# Side-chain substitutions in a minibinder against pdtaR

The site on pdtaR, a bacterial putative transcriptional regulatory protein, mixes nonpolar side chains with charges of both signs and exposed loop backbone. A binder must displace water from this surface while leaving its polar groups with suitable partners.

Target sequence: MKRILLVEDDKHLQFLIREELVDEGYEVVIAGDGIEAMSLLQAEDARNPDLIILDIRMPRMDGFETMGHILKSRVDSPIIIHSAFSGYKNHPLTMAADAYVVKSHDFTRLKATVSELLGAKDSVYPALVAQAV

Starting binder, 78 residues: MSEEKREELRSDFKRFFRRLAKQGITPYDFVEHWSDPELREVFKRVYGPDPEDFKNDPELREILEEIARELEEEEEEQ

This is the structural model for those sequences.
Amino acid sequence: MKRILLVEDDKHLQFLIREELVDEGYEVVIAGDGIEAMSLLQAEDARNPDLIILDIRMPRMDGFETMGHILKSRVDSPIIIHSAFSGYKNHPLTMAADAYVVKSHDFTRLKATVSELLGAKDSVYPALVAQAV
Amino acid sequence: MSEEKREELRSDFKRFFRRLAKQGITPYDFVEHWSDPELREVFKRVYGPDPEDFKNDPELREILEEIARELEEEEEEQ
Repeated sequence: MKRILLVEDDKHLQFLIREELVDEGYEVVIAGDGIEAMSLLQAEDARNPDLIILDIRMPRMDGFETMGHILKSRVDSPIIIHSAFSGYKNHPLTMAADAYVVKSHDFTRLKATVSELLGAKDSVYPALVAQAV
Repeated sequence: MSEEKREELRSDFKRFFRRLAKQGITPYDFVEHWSDPELREVFKRVYGPDPEDFKNDPELREILEEIARELEEEEEEQ
């Protein structure tokens, strides 16, 4: 089962996004801020998540700092930036993430991005292998 | 700086720049685009060195150049 770390402070969004991802068959771990996220990633028995979804809240600098700490760490998980604001797409620090998804009431793009990045990590064409079944 | 600290910094920076390379951004491109004071402060808080030090400190410049060369070689192997 693929594990996703969701870093999001809005309890309503935490619930909605977790529900969407659990319905897709993922395990979801929630961190309410960057400090909690780093604590989870540094825990003694921590299994690294297979993917990280990180909210960079405008205008909060702690989201960018959290991004920097994750990038510095030995965590090599794919990172999706999930932001309410599209203006950070060309920011050099956000371009170090694997994807940038603008927040929407429709989670289709977020879910597709998650599937794409987790599929690329698992390598080529599981669908071709599955079709032989 | 000590050899141990040098290797730690080099490893940290290589991980960062490898991610930028996925977006087509070289270490040299990143160093030249520090007009954003918020990004500059974030980098300093996380990594310690001022981004400008990659230009002005010979040891940090050597580290940058090593990383850039290694990432180019990895791209050629792809």

All structures and outcomes here reflect a computational prediction of the interface, not a laboratory measurement. Each design is made from and compared with the reference, the best design so far, which is initially the starting binder.

## V to R at position 42

With this substitution, the binder is predicted to hold the target more loosely, and V42 stays. In helix 3, V42 rests against target M61, F64 and L93, whereas the arginine design cannot be placed reliably. A long, charged side chain probably suits this nonpolar patch poorly.

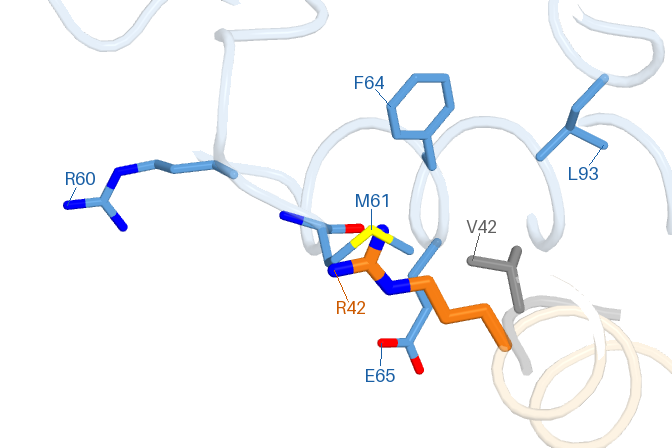
V to R at position 42, overlaid on the earlier design's pose, with the old side chain gray, the new one orange and target residues, including M61, F64 and L93, blue. Here and below, any dashes link polar atoms that lie close in one sampled model; only those that persist from model to model count as bonds in the text.

## Q to L at position 23 and Y to E at position 47

Predicted binding is far weaker than that of the reference, and neither substitution is kept. Q23 in helix 1 touches target M95 and hydrogen-bonds to the backbone of target A97, while Y47 in helix 3 lies against target K72. Leucine has no side-chain group for hydrogen bonding and glutamate has no aromatic face, but the new arrangement is uncertain and the two effects cannot be separated.

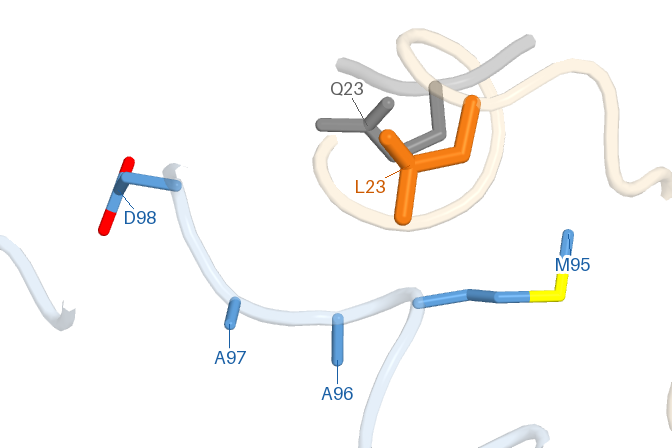
Q to L at position 23, with target M95, A96, A97 and D98.

## F to R at position 16

The model reports severely impaired binding, so the reference stands. F16 in helix 1 contacts target L71 and L93, and no dependable placement emerges with arginine. The likely cost is a charge set against leucines that cannot compensate for its lost hydration.

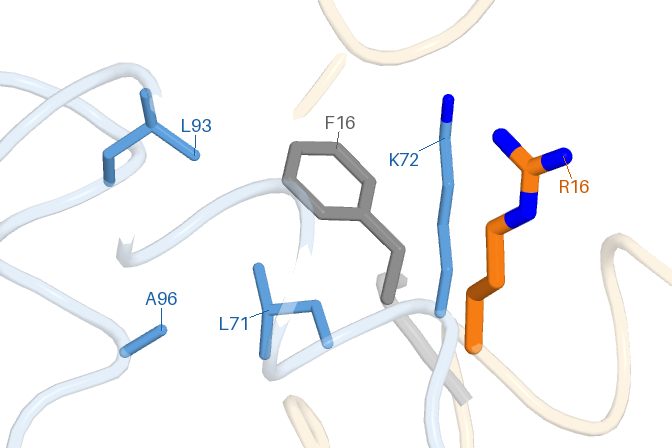
F to R at position 16, with target L71, K72, L93 and A96.

## R to Q at position 19 and L to V at position 39

With both substitutions, the target is expected to be held about equally tightly, and neither is retained. In helix 1, Q19 gives up arginine's contact with target I79, salt bridge to D98 and hydrogen bond to the S77 backbone, but bonds to the target's A96 backbone. In helix 3, the shorter V39 keeps target H91 and P92 but loses L93. The new hydrogen bond, with another from binder R15 to the target's L71 backbone, may offset these losses.

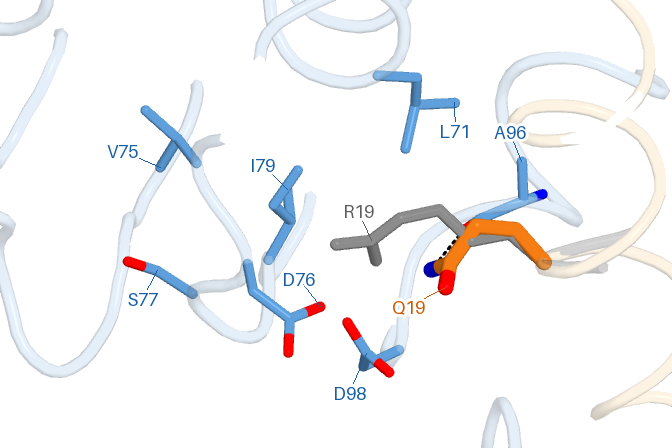
R to Q at position 19, with target L71, S77, A96 and D98.

## R to Q at position 15 and L to Y at position 39

This pair yields a modelled grip about as firm as that of the reference, which stays. Q15 in helix 1 loses arginine's hydrogen bonds to the target backbone at K72 and S73, but removes a positive charge beside target R74. Y39 touches target H91 and P92 without reaching L93. Losses and gains may roughly cancel.

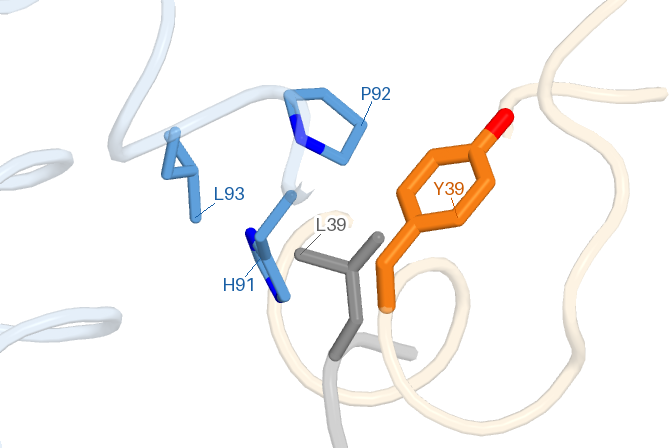
L to Y at position 39, with target H91, P92 and L93.

## D to E at position 12

This design is predicted to bind much like the reference and is not adopted. The longer E12 in helix 1 adds a salt bridge to the existing contact with target K72, while binder K22 loses its bridge to target D98. Trading one ion pair for another plausibly brings little benefit.

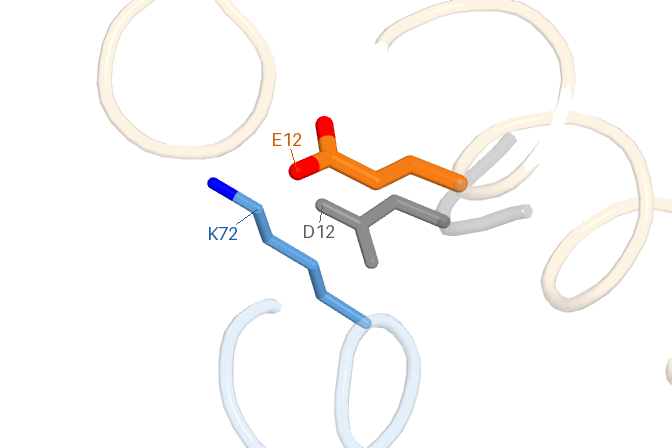
D to E at position 12, with target K72.

## F to L at position 16

Computed binding is far stronger, and this design becomes the reference. L16 keeps target L71 but, like binder V42, no longer touches target L93. Meanwhile W34, in a binder loop, gains contacts with target P92 and L93. The smaller side chain, still nonpolar, may let the binder settle differently and bring this tryptophan onto the surface.

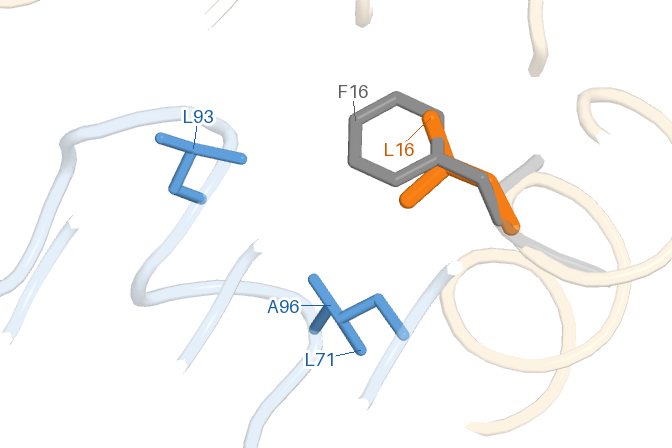
F to L at position 16, with target L71, L93 and A96.

## R to Y at position 19

The prediction shows greatly impaired binding, and R19 is retained. In the new reference, this arginine hydrogen-bonds to the target backbone at V75 and S77, lies along target D76 and I79, and pairs with target D98. Tyrosine keeps only the V75 bond and adds contact with target L71, apparently too little to replace that network.

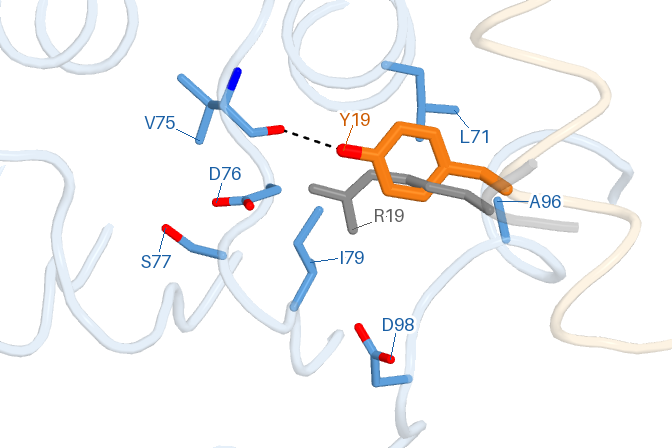
R to Y at position 19, with target L71, V75, S77 and D98.

## D to E at position 36

The target is expected to be held about as tightly with glutamate, so D36 stays. This loop residue only grazes target Y88, and E36 only grazes target H91. At the edge of the interface, the length of the acid seems to matter little.

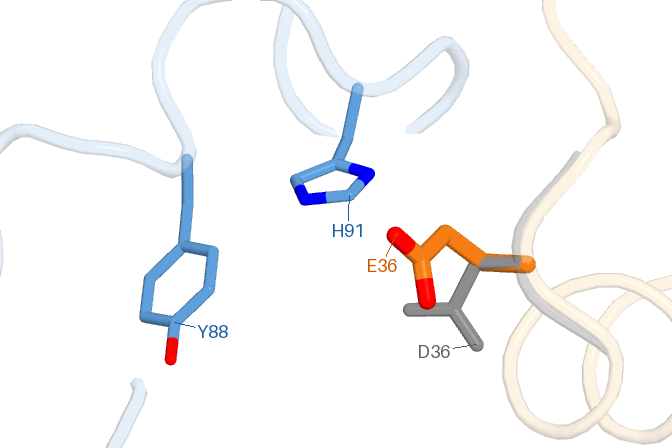
D to E at position 36, with target Y88 and H91.

## H to L at position 33 and W to F at position 34

These loop substitutions give a less firm predicted grip and are discarded. L33 adds target M95 to histidine's contact with P92, while F34 keeps target H91 and P92 but loses L93. Binder L39 also loses target M61. The smaller ring's shorter reach could be responsible, although the pair does not isolate it.

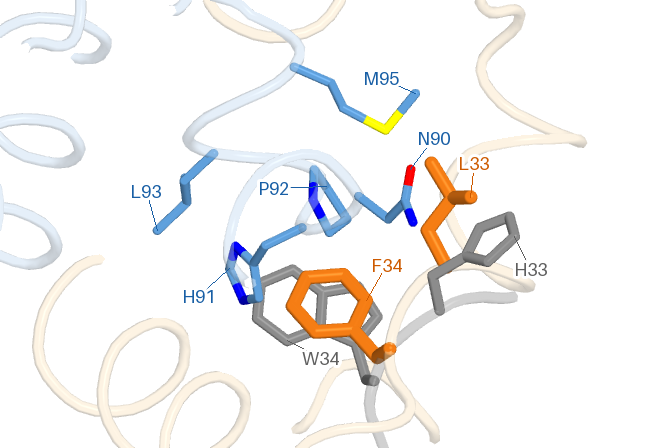
H to L at position 33 and W to F at position 34, with target H91, P92, L93 and M95.

## R to I at position 19

This design is predicted to bind far more loosely and is set aside. I19 touches target L71 and A96 but makes none of arginine's polar interactions, and binder L16, L20 and W34 each lose packing. Since glutamine is tolerated in an earlier paired design, charge may not be the whole explanation; a flexible side chain able to bond to backbone may also matter.

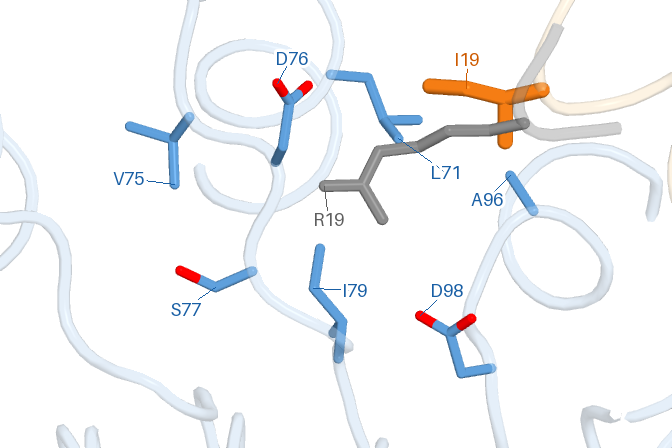
R to I at position 19, with target L71, S77, A96 and D98.

## L to E at position 20

Modelled binding is weaker than that of the reference, which keeps L20. This helix 1 leucine covers target M95 and A96, whereas glutamate touches only A96. Binder R15 also loses its bond to the target's S73 backbone. A carboxylate is probably a poor cover for this nonpolar surface.

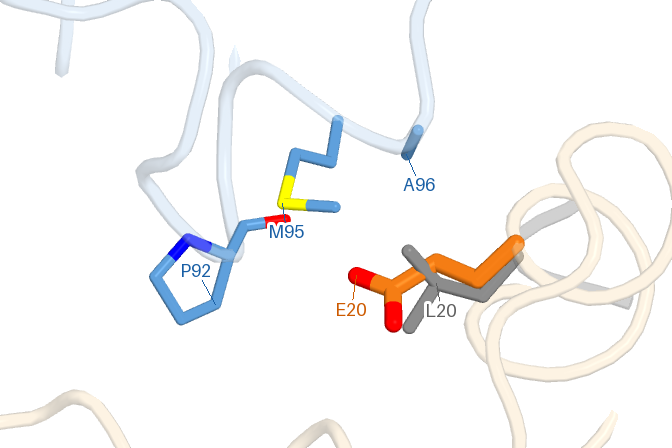
L to E at position 20, with target P92, M95 and A96.

## R to E at position 45

The model finds binding essentially unaltered, and R45 remains. The substitution in helix 3 replaces a salt bridge to target E65 with neighbouring negative charges. The contacts do not explain why this is tolerated.

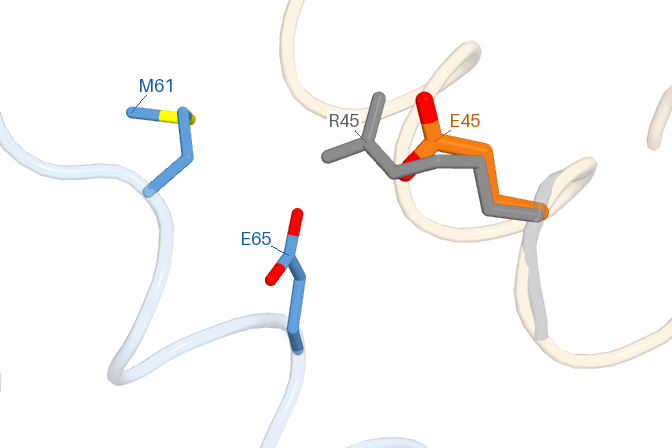
R to E at position 45, with target M61 and E65.

## W to Y at position 34 and L to Q at position 39

With this pair, the target is expected to be held far more weakly, and the reference is unchanged. Y34 keeps target P92 but loses H91 and L93. L39 in the reference contacts target M61, F64, Y88 and H91, while the polar Q39 reaches only target H91 and P92. Reduced nonpolar packing is a likely cause, though neither substitution can be singled out.

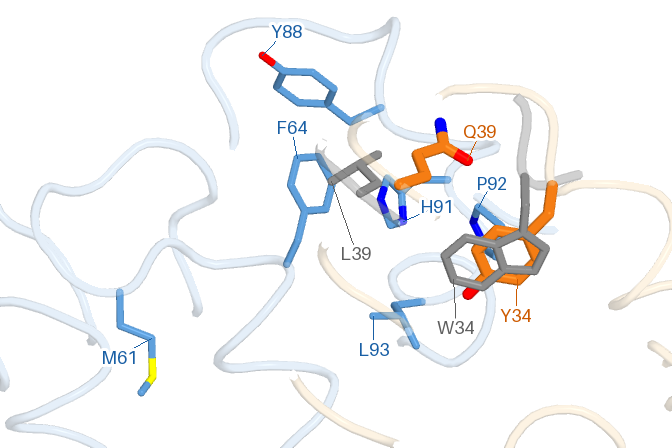
W to Y at position 34 and L to Q at position 39, with target M61, F64, H91, P92 and L93.

## L to F at position 39 and V to H at position 46

The resulting binder has a much less firm computed grip and is not carried forward. F39 leaves target M61, F64 and Y88 for P92 and L93, while binder W34 loses target H91 and L93. In helix 3, H46 gains a hydrogen bond to target E65 but loses valine's packing against K72. F39 may compete with W34 for the same surface, although H46 could also contribute.

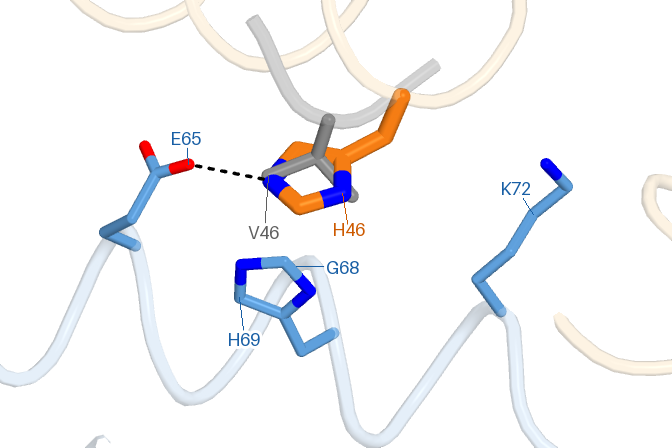
V to H at position 46, with target E65, G68, H69 and K72.

## H to N at position 33

This design is predicted to bind about as well as the reference, and H33 stays. Both side chains touch target P92, suggesting that this contact does not need a ring. Binder L39 loses target M61 without evident cost.

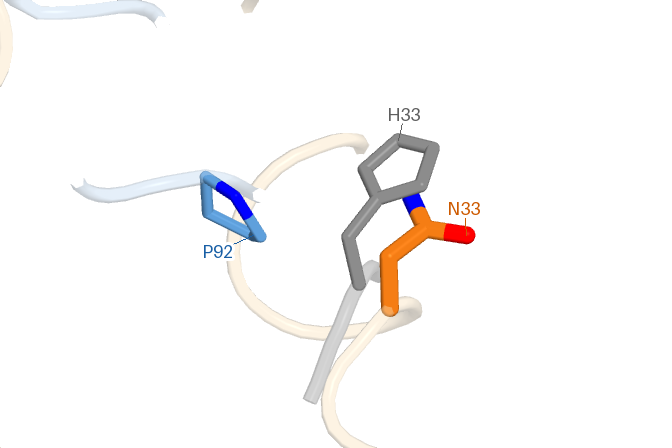
H to N at position 33, with target P92.

## L to Q at position 16

Predicted binding is far weaker, so L16 is kept. Leucine sits against target L71, while the glutamine design has no reliable bound arrangement. The two side chains are similar in size, which points to polarity as the problem, consistent with the arginine result here.

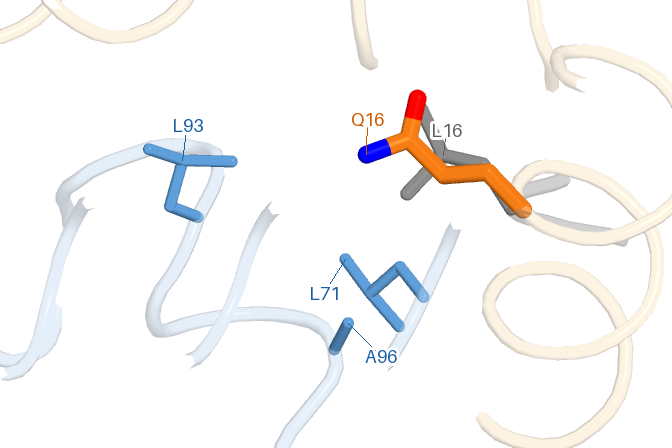
L to Q at position 16, with target L71, L93 and A96.

## D to E at position 12 and H to M at position 33

The model indicates improved binding, and both substitutions enter the reference. E12 touches target K72 but lacks the salt bridge that D12 makes in this background. M33, like histidine, contacts target P92, and binder R15 gains packing against target S73. Methionine may suit the nonpolar proline ring better, but E12 is tested alone only in the starting binder, so the gain belongs to the pair.

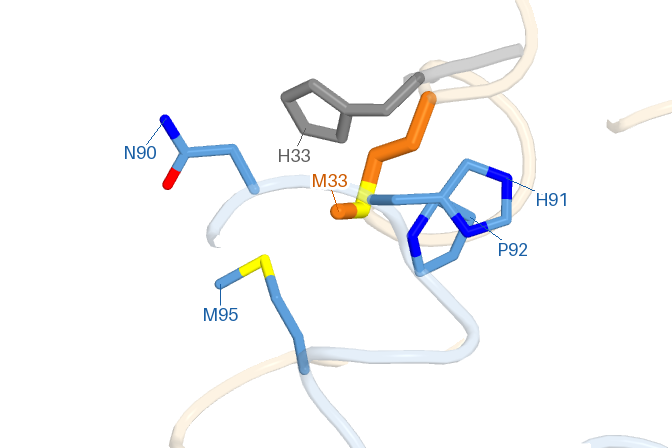
H to M at position 33, with target N90, H91, P92 and M95.

## The resulting binder and the target's preferences

The best design carries D to E at position 12, F to L at position 16 and H to M at position 33. It is predicted to bind far better than the starting binder, through a confidently modelled interface.

Final sequence: MSEEKREELRSEFKRLFRRLAKQGITPYDFVEMWSDPELREVFKRVYGPDPEDFKNDPELREILEEIARELEEEEEEQ

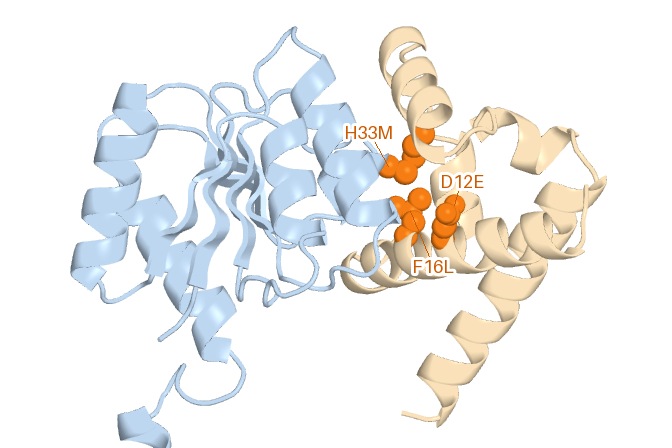
The whole final complex, with the target pale blue, the binder pale orange and side chains that differ from the start as orange spheres.

The predictions favor nonpolar side chains of suitable size at the centre of the site. Binder L16 meets target L71 and is preferred to phenylalanine, binder L20 covers target M95 and A96, and binder L39 and V42 cover target M61 and F64. Binder W34 spans target H91, P92 and L93, with binder M33 alongside, although the evidence for positions 33, 34 and 39 comes largely from paired substitutions.

Beside this patch, they favor arginine at binder position 19, which reaches both the target's loop backbone and its D98. Binder positions 36 and 45 tolerate the changes tried, and an individual salt bridge is a poor guide to predicted binding. The changes to avoid are charged or polar side chains at position 16, charges at positions 20 and 42, and aromatic or aliphatic replacements for R19.